Client: The target is an IrrE N-terminal-like domain-containing protein from Lactobacillaceae: MERLLKLAEKEHIEIIWSQELSPTTPPIAAYNLRCIIMNSNWYNPNQFIFQLAHELSHLIYGDPLDLYLYNQTPAQKFKIEAQTNDYAIQIILHLYNESPYNRINIVSFMQEYAIPTHLESRVRFLINTL

The starting nanobody, numbered sequentially, is: DVQLVESGGGLVQPGGSLRLSCAASGFTLGNYMNGWFRQAPGKEREFIGAILPRSTIAFYAVSVKGRFTISRDNSKNTLYLQMNSLRPEDTAVYYCAAELLRDYGSYPGVDYWGQGTLVTVSS

Predicted complex (target, then binder):
Amino acid sequence: MERLLKLAEKEHIEIIWSQELSPTTPPIAAYNLRCIIMNSNWYNPNQFIFQLAHELSHLIYGDPLDLYLYNQTPAQKFKIEAQTNDYAIQIILHLYNESPYNRINIVSFMQEYAIPTHLESRVRFLINTL
Amino acid sequence: DVQLVESGGGLVQPGGSLRLSCAASGFTLGNYMNGWFRQAPGKEREFIGAILPRSTIAFYAVSVKGRFTISRDNSKNTLYLQMNSLRPEDTAVYYCAAELLRDYGSYPGVDYWGQGTLVTVSS
Repeated sequence: MERLLKLAEKEHIEIIWSQELSPTTPPIAAYNLRCIIMNSNWYNPNQFIFQLAHELSHLIYGDPLDLYLYNQTPAQKFKIEAQTNDYAIQIILHLYNESPYNRINIVSFMQEYAIPTHLESRVRFLINTL
Repeated sequence: DVQLVESGGGLVQPGGSLRLSCAASGFTLGNYMNGWFRQAPGKEREFIGAILPRSTIAFYAVSVKGRFTISRDNSKNTLYLQMNSLRPEDTAVYYCAAELLRDYGSYPGVDYWGQGTLVTVSS
């Protein structure tokens, strides 16, 4: 967690931990206000690293025109979220992976950082192309 | 014709209180995430806090938590910042802002900024 918070500080993004949100309210990010509201009451705290990496990916790497142009259909939403997930995986690999990429136990890595299991093929792809 | 206009700044003694207003015209403030920011001379702009769209839930930077309160009066289309226990380090130009959040949180939307109001905390 601390390494992600240092990245947010470098990028001038304010991270705020709220105790006033319901246990099922996901993180809230405001691109132009440069802030991310993390939910301290979130029901699965193991997900905090991936949640924050995902929201940071939106603010650091997000294309404003994609949101404006593509927010009309489920297919466009999935495309933007898939791109964001790829960046989030890369951030976690860069900040937290200590192994050579050809020696990473992918399943253990994904479990440690609560990377959603449906992203396993993206993790494999990114490891093999980096 | 969209505007955010801050008011209520001025000179106040340490330990005093001040209430800032941010009046919106041309859009419905309560449909946006609303924020307060400040910038002291020679410093970078600092996030103070924000309030959620259609909600009373607000969030605060550690530097002001417990001393400042954000509220919104939707009938007046106005955002407020109540500042208590003011200190000399709270001296700054204070800005309000509004950002239209999308369902995915961090996606950019339309945003508006006010011109700022000066708060001076001095003996």

Consultant: All structures and binding outcomes here are computed, not measured.

Client: Could mutating Pro108 to Met cost the binder some of its grip?

Consultant: Yes, the predicted grip loosens greatly. Proline rests against the target's Tyr31, Pro64 and Leu67, while methionine yields no reliable pose. The rigid ring may help shape the binder's CDR3 loop.

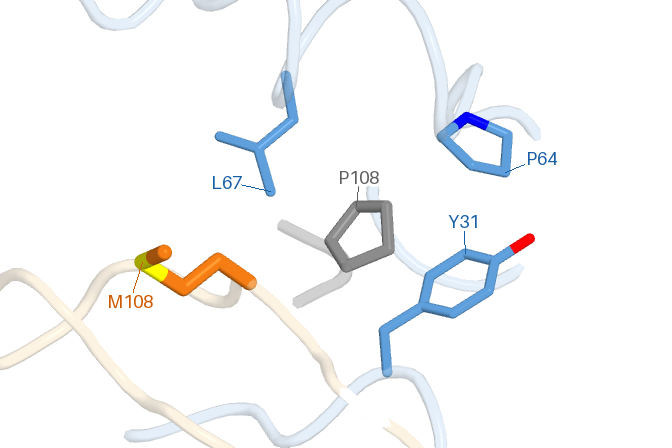
Pro108 to Met, with the old side chain gray, the new one orange, and target Tyr31, Pro64 and Leu67 blue. In every panel, a dashed line is a polar contact in that particular model; the discussion ignores those that don't recur across predictions.

Client: Can I order Asp103 to His without worrying about losing binding?

Consultant: No, predicted binding drops sharply. The aspartate has no stable target contact and the variant cannot be placed confidently, so contacts don't explain the loss.

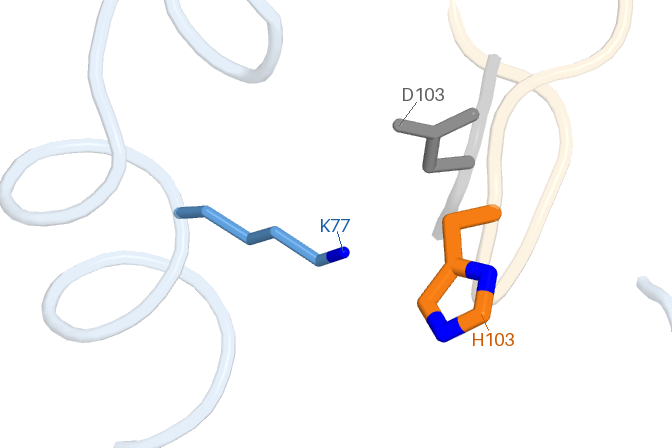
Asp103 to His, with target Lys77.

Client: Is binding enhanced by Phe59 to Ser?

Consultant: No, it is predicted to be greatly diminished. This CDR2 ring covers target Ile16, Ser18 and Ile37. Serine gives no dependable pose, probably being too small and polar for that largely hydrophobic patch.

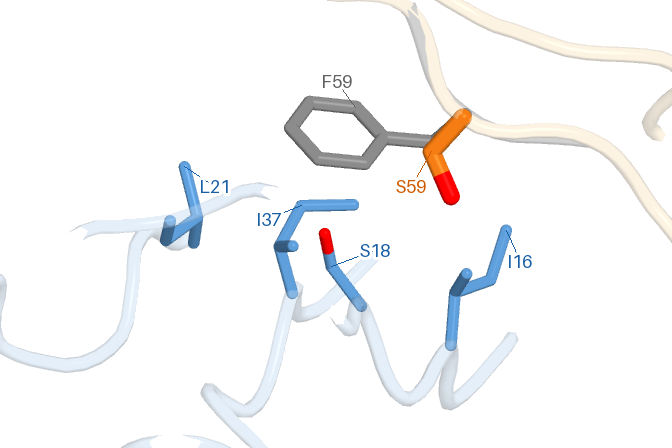
Phe59 to Ser, with target Ile16, Ser18, Leu21 and Ile37.

Client: Is the effect of Phe59 to Gln, Ser106 to Asn and Gly109 to Glu positive, negative or null?

Consultant: Strongly negative for predicted affinity, with no trustworthy pose. Besides removing that ring, this trial replaces a serine that hydrogen-bonds to target Ala29 and His58, and a glycine grazing target Asn32 and Leu67. Their effects can't be separated.

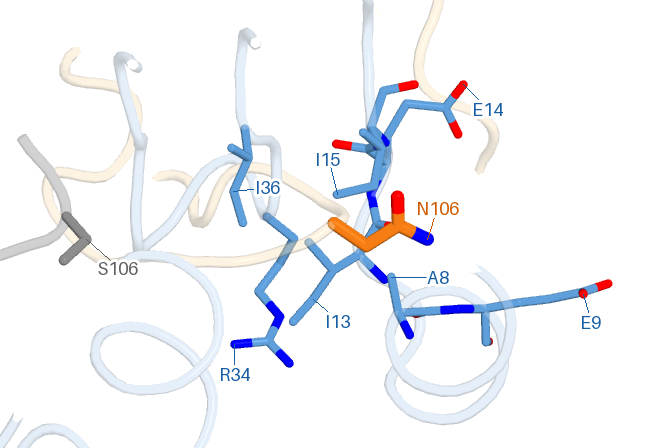
Ser106 to Asn, with target Glu14, Arg34 and Ile36.

Client: What would you anticipate from Phe59 to Tyr, Leu101 to Asn and Ser106 to Thr?

Consultant: A large decline in predicted binding. No convincing complex emerges. Added polarity may suit neither the ring's patch nor target Ala30, which the leucine touches, and threonine's branch could disturb the serine's hydrogen bonds.

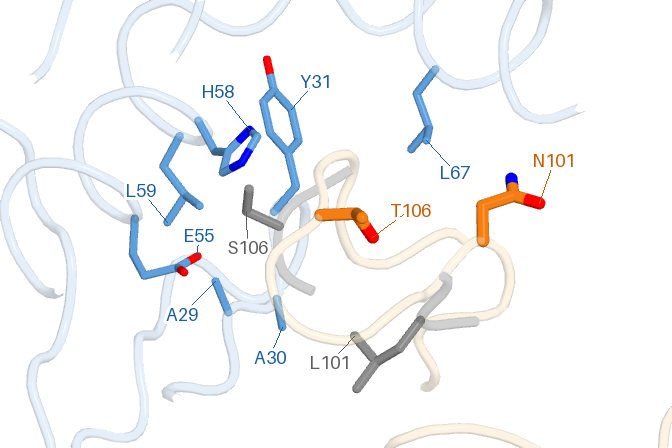
Ser106 to Thr and Leu101 to Asn, with target Ala29, Ala30 and His58.

Client: Could Ile57 to Thr weaken the grip?

Consultant: Yes, the modelled grip loosens. This CDR2 isoleucine lies against target Leu21. Threonine's placement is uncertain, but it plausibly offers too little hydrophobic surface.

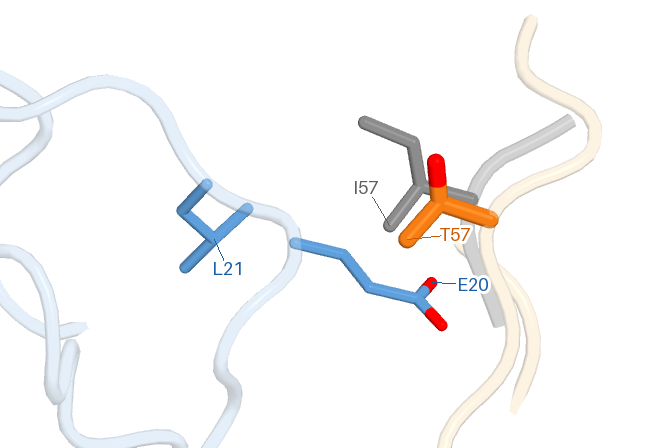
Ile57 to Thr, with target Glu20 and Leu21.

Client: Can I order Val110 to Tyr without sacrificing binding?

Consultant: Yes, binding is expected to improve, and this becomes the running best. Valine has no lasting contact, and tyrosine only brushes target Asn32, so the benefit may be indirect. Binder Arg102 gains a salt bridge to target Glu55 and contact with His58, although binder Pro108 leaves target Tyr31.

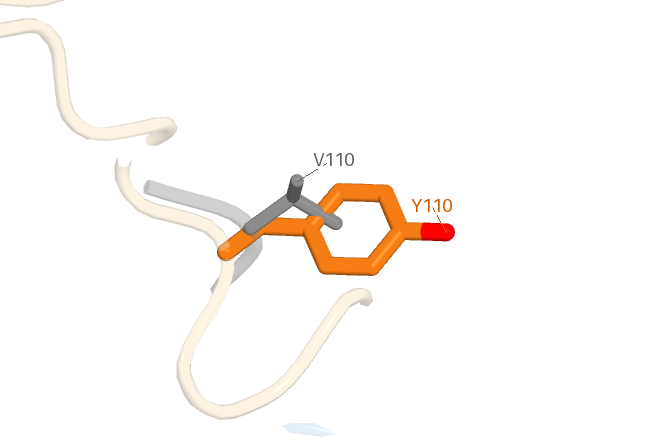
Val110 to Tyr, with no target residue near enough to draw.

Client: On that background, do Arg102 to Leu and Ser106 to Gly enhance binding?

Consultant: No, computed binding is greatly diminished, without a reliable pose. Leucine cannot keep the salt bridge to target Glu55. The serine now only skims target Tyr68 and Gln72, but glycine might slacken the loop.

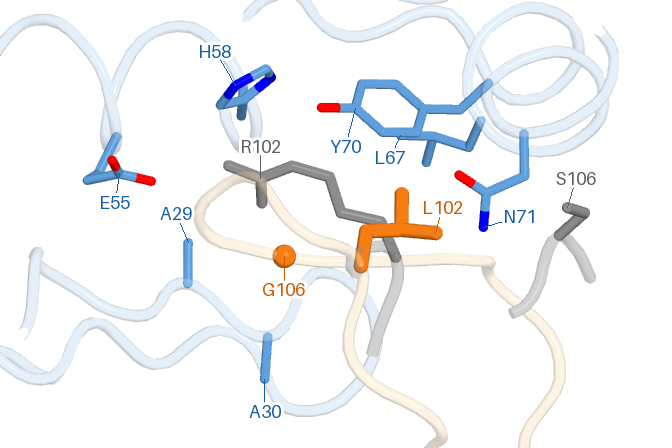
Arg102 to Leu and Ser106 to Gly, with target Glu55, His58 and Tyr70.

Client: How do Phe59 to Met, Ser106 to Gln and Pro108 to Val affect affinity?

Consultant: The predicted effect is strongly negative, and the pose is unresolved. The binder gives up both the aromatic ring on the isoleucine patch and the proline against target Leu67 and Tyr68. Either could matter, as could the glutamine.

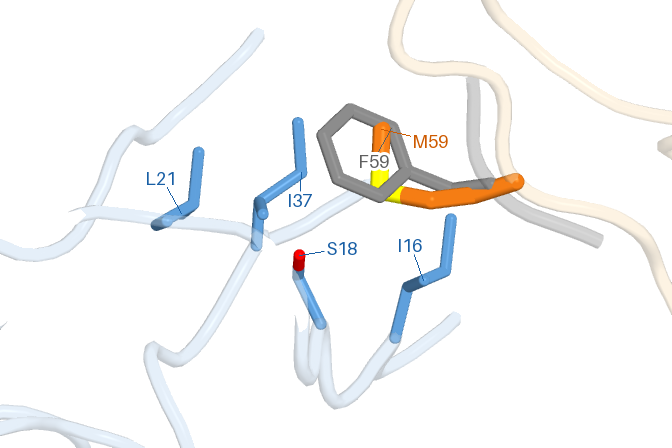
Phe59 to Met, with target Ile16, Ser18 and Ile37.

Client: What would you expect from Gly105 to Glu?

Consultant: Essentially no change in predicted binding, so the running best stays. Glycine's backbone hydrogen bond to target Asn71 goes, glutamate finds no steady partner, and binder Arg102 loses its salt bridge. That bridge may therefore be dispensable.

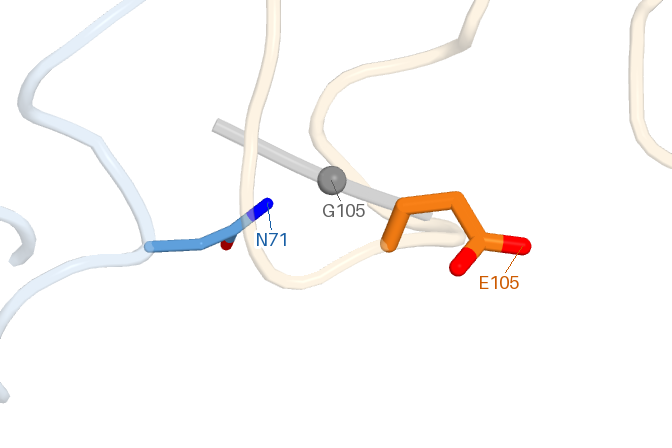
Gly105 to Glu, with target Asn71.

Client: Could Glu99 to Ser, Leu101 to Ile and Arg102 to Leu cost some grip?

Consultant: Yes, the predicted grip loosens greatly, leaving no credible pose. The glutamate hydrogen-bonds to the backbone of target Tyr31, Asn32 and Leu33. Serine is probably too short to do that, though the other mutations may share the blame.

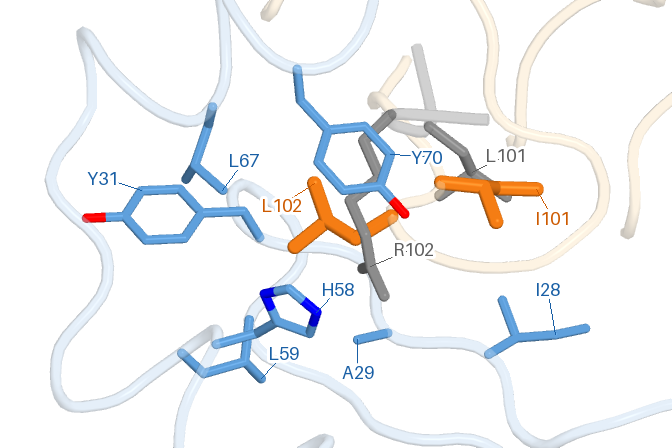
Arg102 to Leu and Leu101 to Ile, with target Tyr31, His58 and Tyr70.

Client: Can I safely order Asp103 to Met?

Consultant: No, binding is expected to fall steeply. Aspartate only grazes target Tyr70 and Asn71, and methionine gives no dependable pose. With histidine also faring badly, I suspect a role for the charge or loop shape.

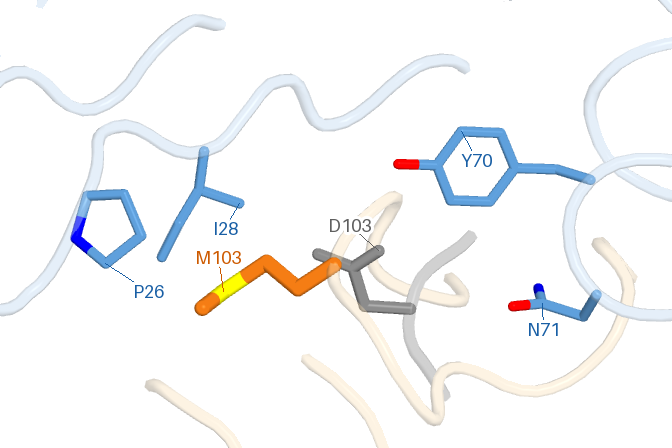
Asp103 to Met, with target Tyr70 and Asn71.

Client: Is binding enhanced by Tyr104 to Gly, Gly105 to Arg and Asp111 to Ala?

Consultant: Yes, predicted binding is enhanced, and all three carry forward. Binder positions 104 and 105 leave target Asn71: glycine bonds backbone to backbone with target Ala29, while arginine hydrogen-bonds to target His54 and His58 and forms salt bridges with Glu55 and Glu81. Alanine keeps the contact with target Asn32. A more flexible loop may reach that acidic site, but no mutation earns the credit alone.

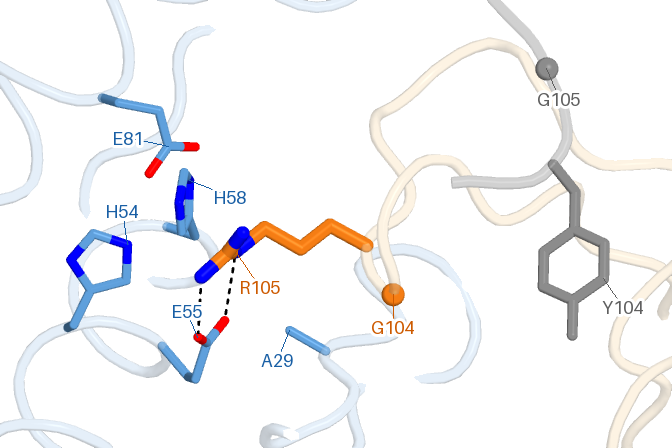
Gly105 to Arg and Tyr104 to Gly, with target Ala29, His54, Glu55, His58 and Glu81.

Client: Are Met33 to Leu, Glu99 to Asp and Ser106 to Tyr together positive, negative or null?

Consultant: Strongly negative for computed affinity, with no settled pose. The methionine touches target Ala30 and Leu33, and the serine now bonds to target Ala29 and Tyr31. Tyrosine may crowd that spot, while aspartate may fall short of glutamate's backbone partners.

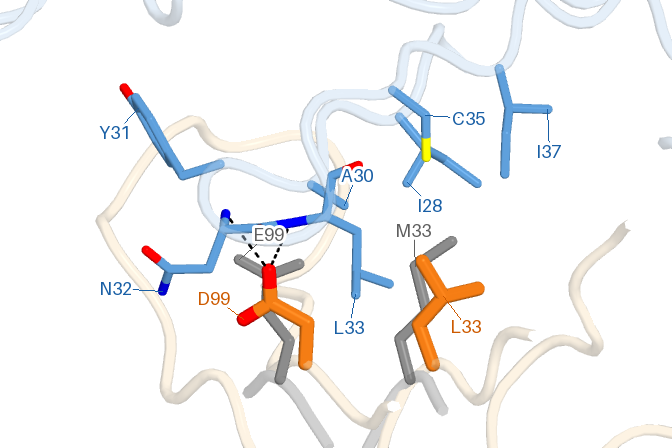
Glu99 to Asp and Met33 to Leu, with target Ala30, Tyr31, Asn32 and Leu33.

Client: What would you anticipate from Tyr107 to Trp, Pro108 to Leu and Tyr110 to Phe?

Consultant: A decline in modelled binding. Tryptophan loses tyrosine's contacts with target Leu67 and Tyr70, and leucine retains only Leu67 of proline's partners. Phenylalanine, lacking a hydroxyl, loses a hydrogen bond to target Asn71. Each loss could contribute.

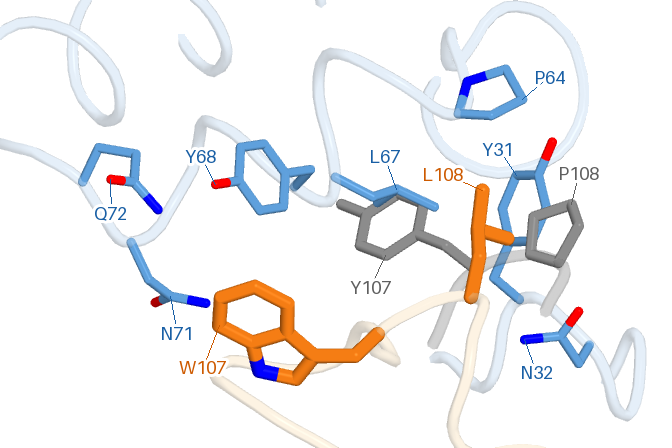
Tyr107 to Trp and Pro108 to Leu, with target Tyr31, Asn32, Leu67 and Tyr68.

Client: Could Gly35 to Val and Gly109 to Leu loosen the grip?

Consultant: Yes, the predicted grip loosens. The glycines make little contact, whereas valine meets target Leu33 and leucine target Tyr68. However, binder Met33 loses target Ala30 and Leu33, and binder Phe47 loses target Cys35, suggesting that the added bulk displaces existing packing.

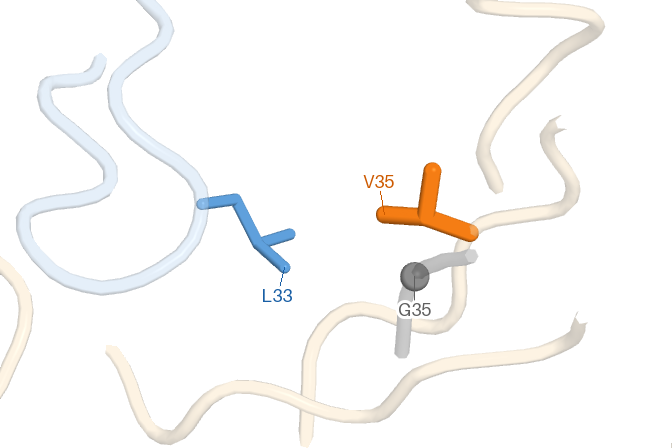
Gly35 to Val, with target Leu33.

Client: Can I order Arg105 to Asp with Tyr107 to Glu without losing binding?

Consultant: Yes, binding is predicted to improve, making this the running best. The arginine's salt bridges and the tyrosine's contacts disappear, and neither acid finds a steady partner. The pose shifts, restoring contacts from binder Met33, Glu99 and Leu101 to target Ile37, Tyr31 and Ala30, respectively. That reseating may help, since the mutated residues' own contacts don't explain the gain.

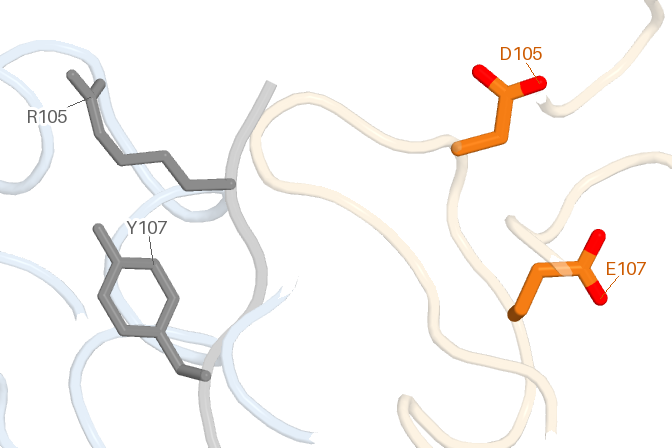
Arg105 to Asp and Tyr107 to Glu, with no target residue near enough to draw.

Client: Is binding enhanced by Ile57 to Lys, Gly104 to Tyr and Ala111 to Ser?

Consultant: No, predicted binding is diminished. Lysine trades packing against target Leu21 for glancing contact with Gln19 and Glu20. Tyrosine finds no partner, and serine stays on target Asn32. The pose shifts, and binder Phe47, Leu52 and Phe59 lose contacts with target isoleucines, which may outweigh new contacts elsewhere.

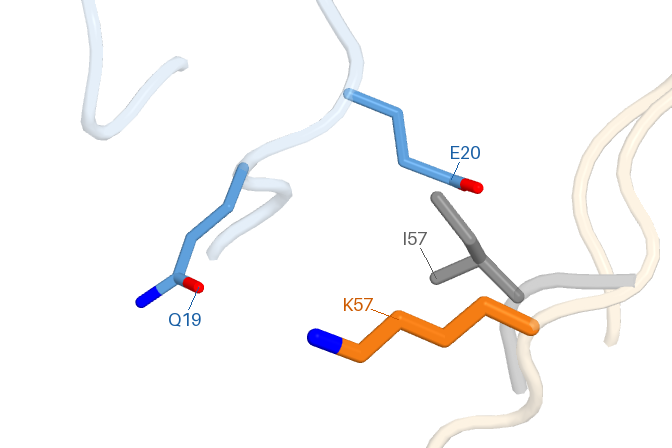
Ile57 to Lys, with target Gln19 and Glu20.

Client: Which design is best overall?

Consultant: The one combining Tyr104 to Gly, Gly105 to Asp, Tyr107 to Glu, Val110 to Tyr and Asp111 to Ala. Its predicted binding is far better than the starting design's, with moderate confidence in the interface: DVQLVESGGGLVQPGGSLRLSCAASGFTLGNYMNGWFRQAPGKEREFIGAILPRSTIAFYAVSVKGRFTISRDNSKNTLYLQMNSLRPEDTAVYYCAAELLRDGDSEPGYAYWGQGTLVTVSS

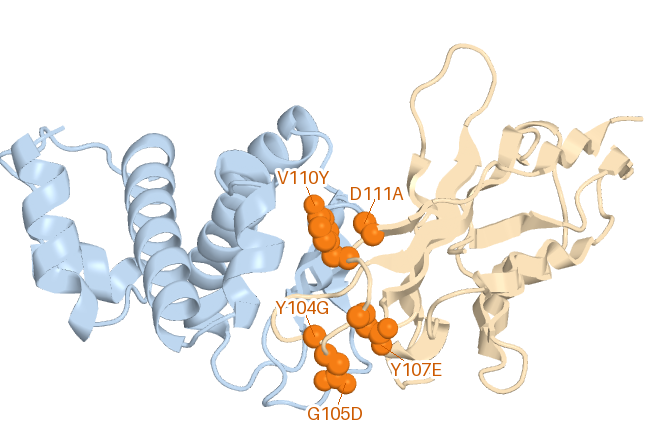
The final complex, with the target pale blue, the binder pale orange and the changed side chains as orange spheres.

Client: What does this target want from a binder?

Consultant: The predictions favor hydrophobic side chains over its nonpolar surface: binder Met33, Phe37 and Trp113 around target Leu33, and binder Phe47, Leu52, Ile57 and Phe59 across target Ile16, Leu21, Ile28 and Ile37.

In the binder's CDR3, they favor Glu99 reaching the target backbone, Leu101 on target Ala30, and Arg102 and Asp103, which finally pair with target Glu55 and Lys77. Binder Pro108 and Tyr110 are worth keeping, while small residues at 104 and 111 and acids at 105 and 107 are supported only in combination.

They disfavor polar replacements at binder positions 57 and 59, replacing Asp103 or Pro108, and enlarging Gly35 and Gly109 together. New contacts appear to count for little when they unsettle the existing hydrophobic fit.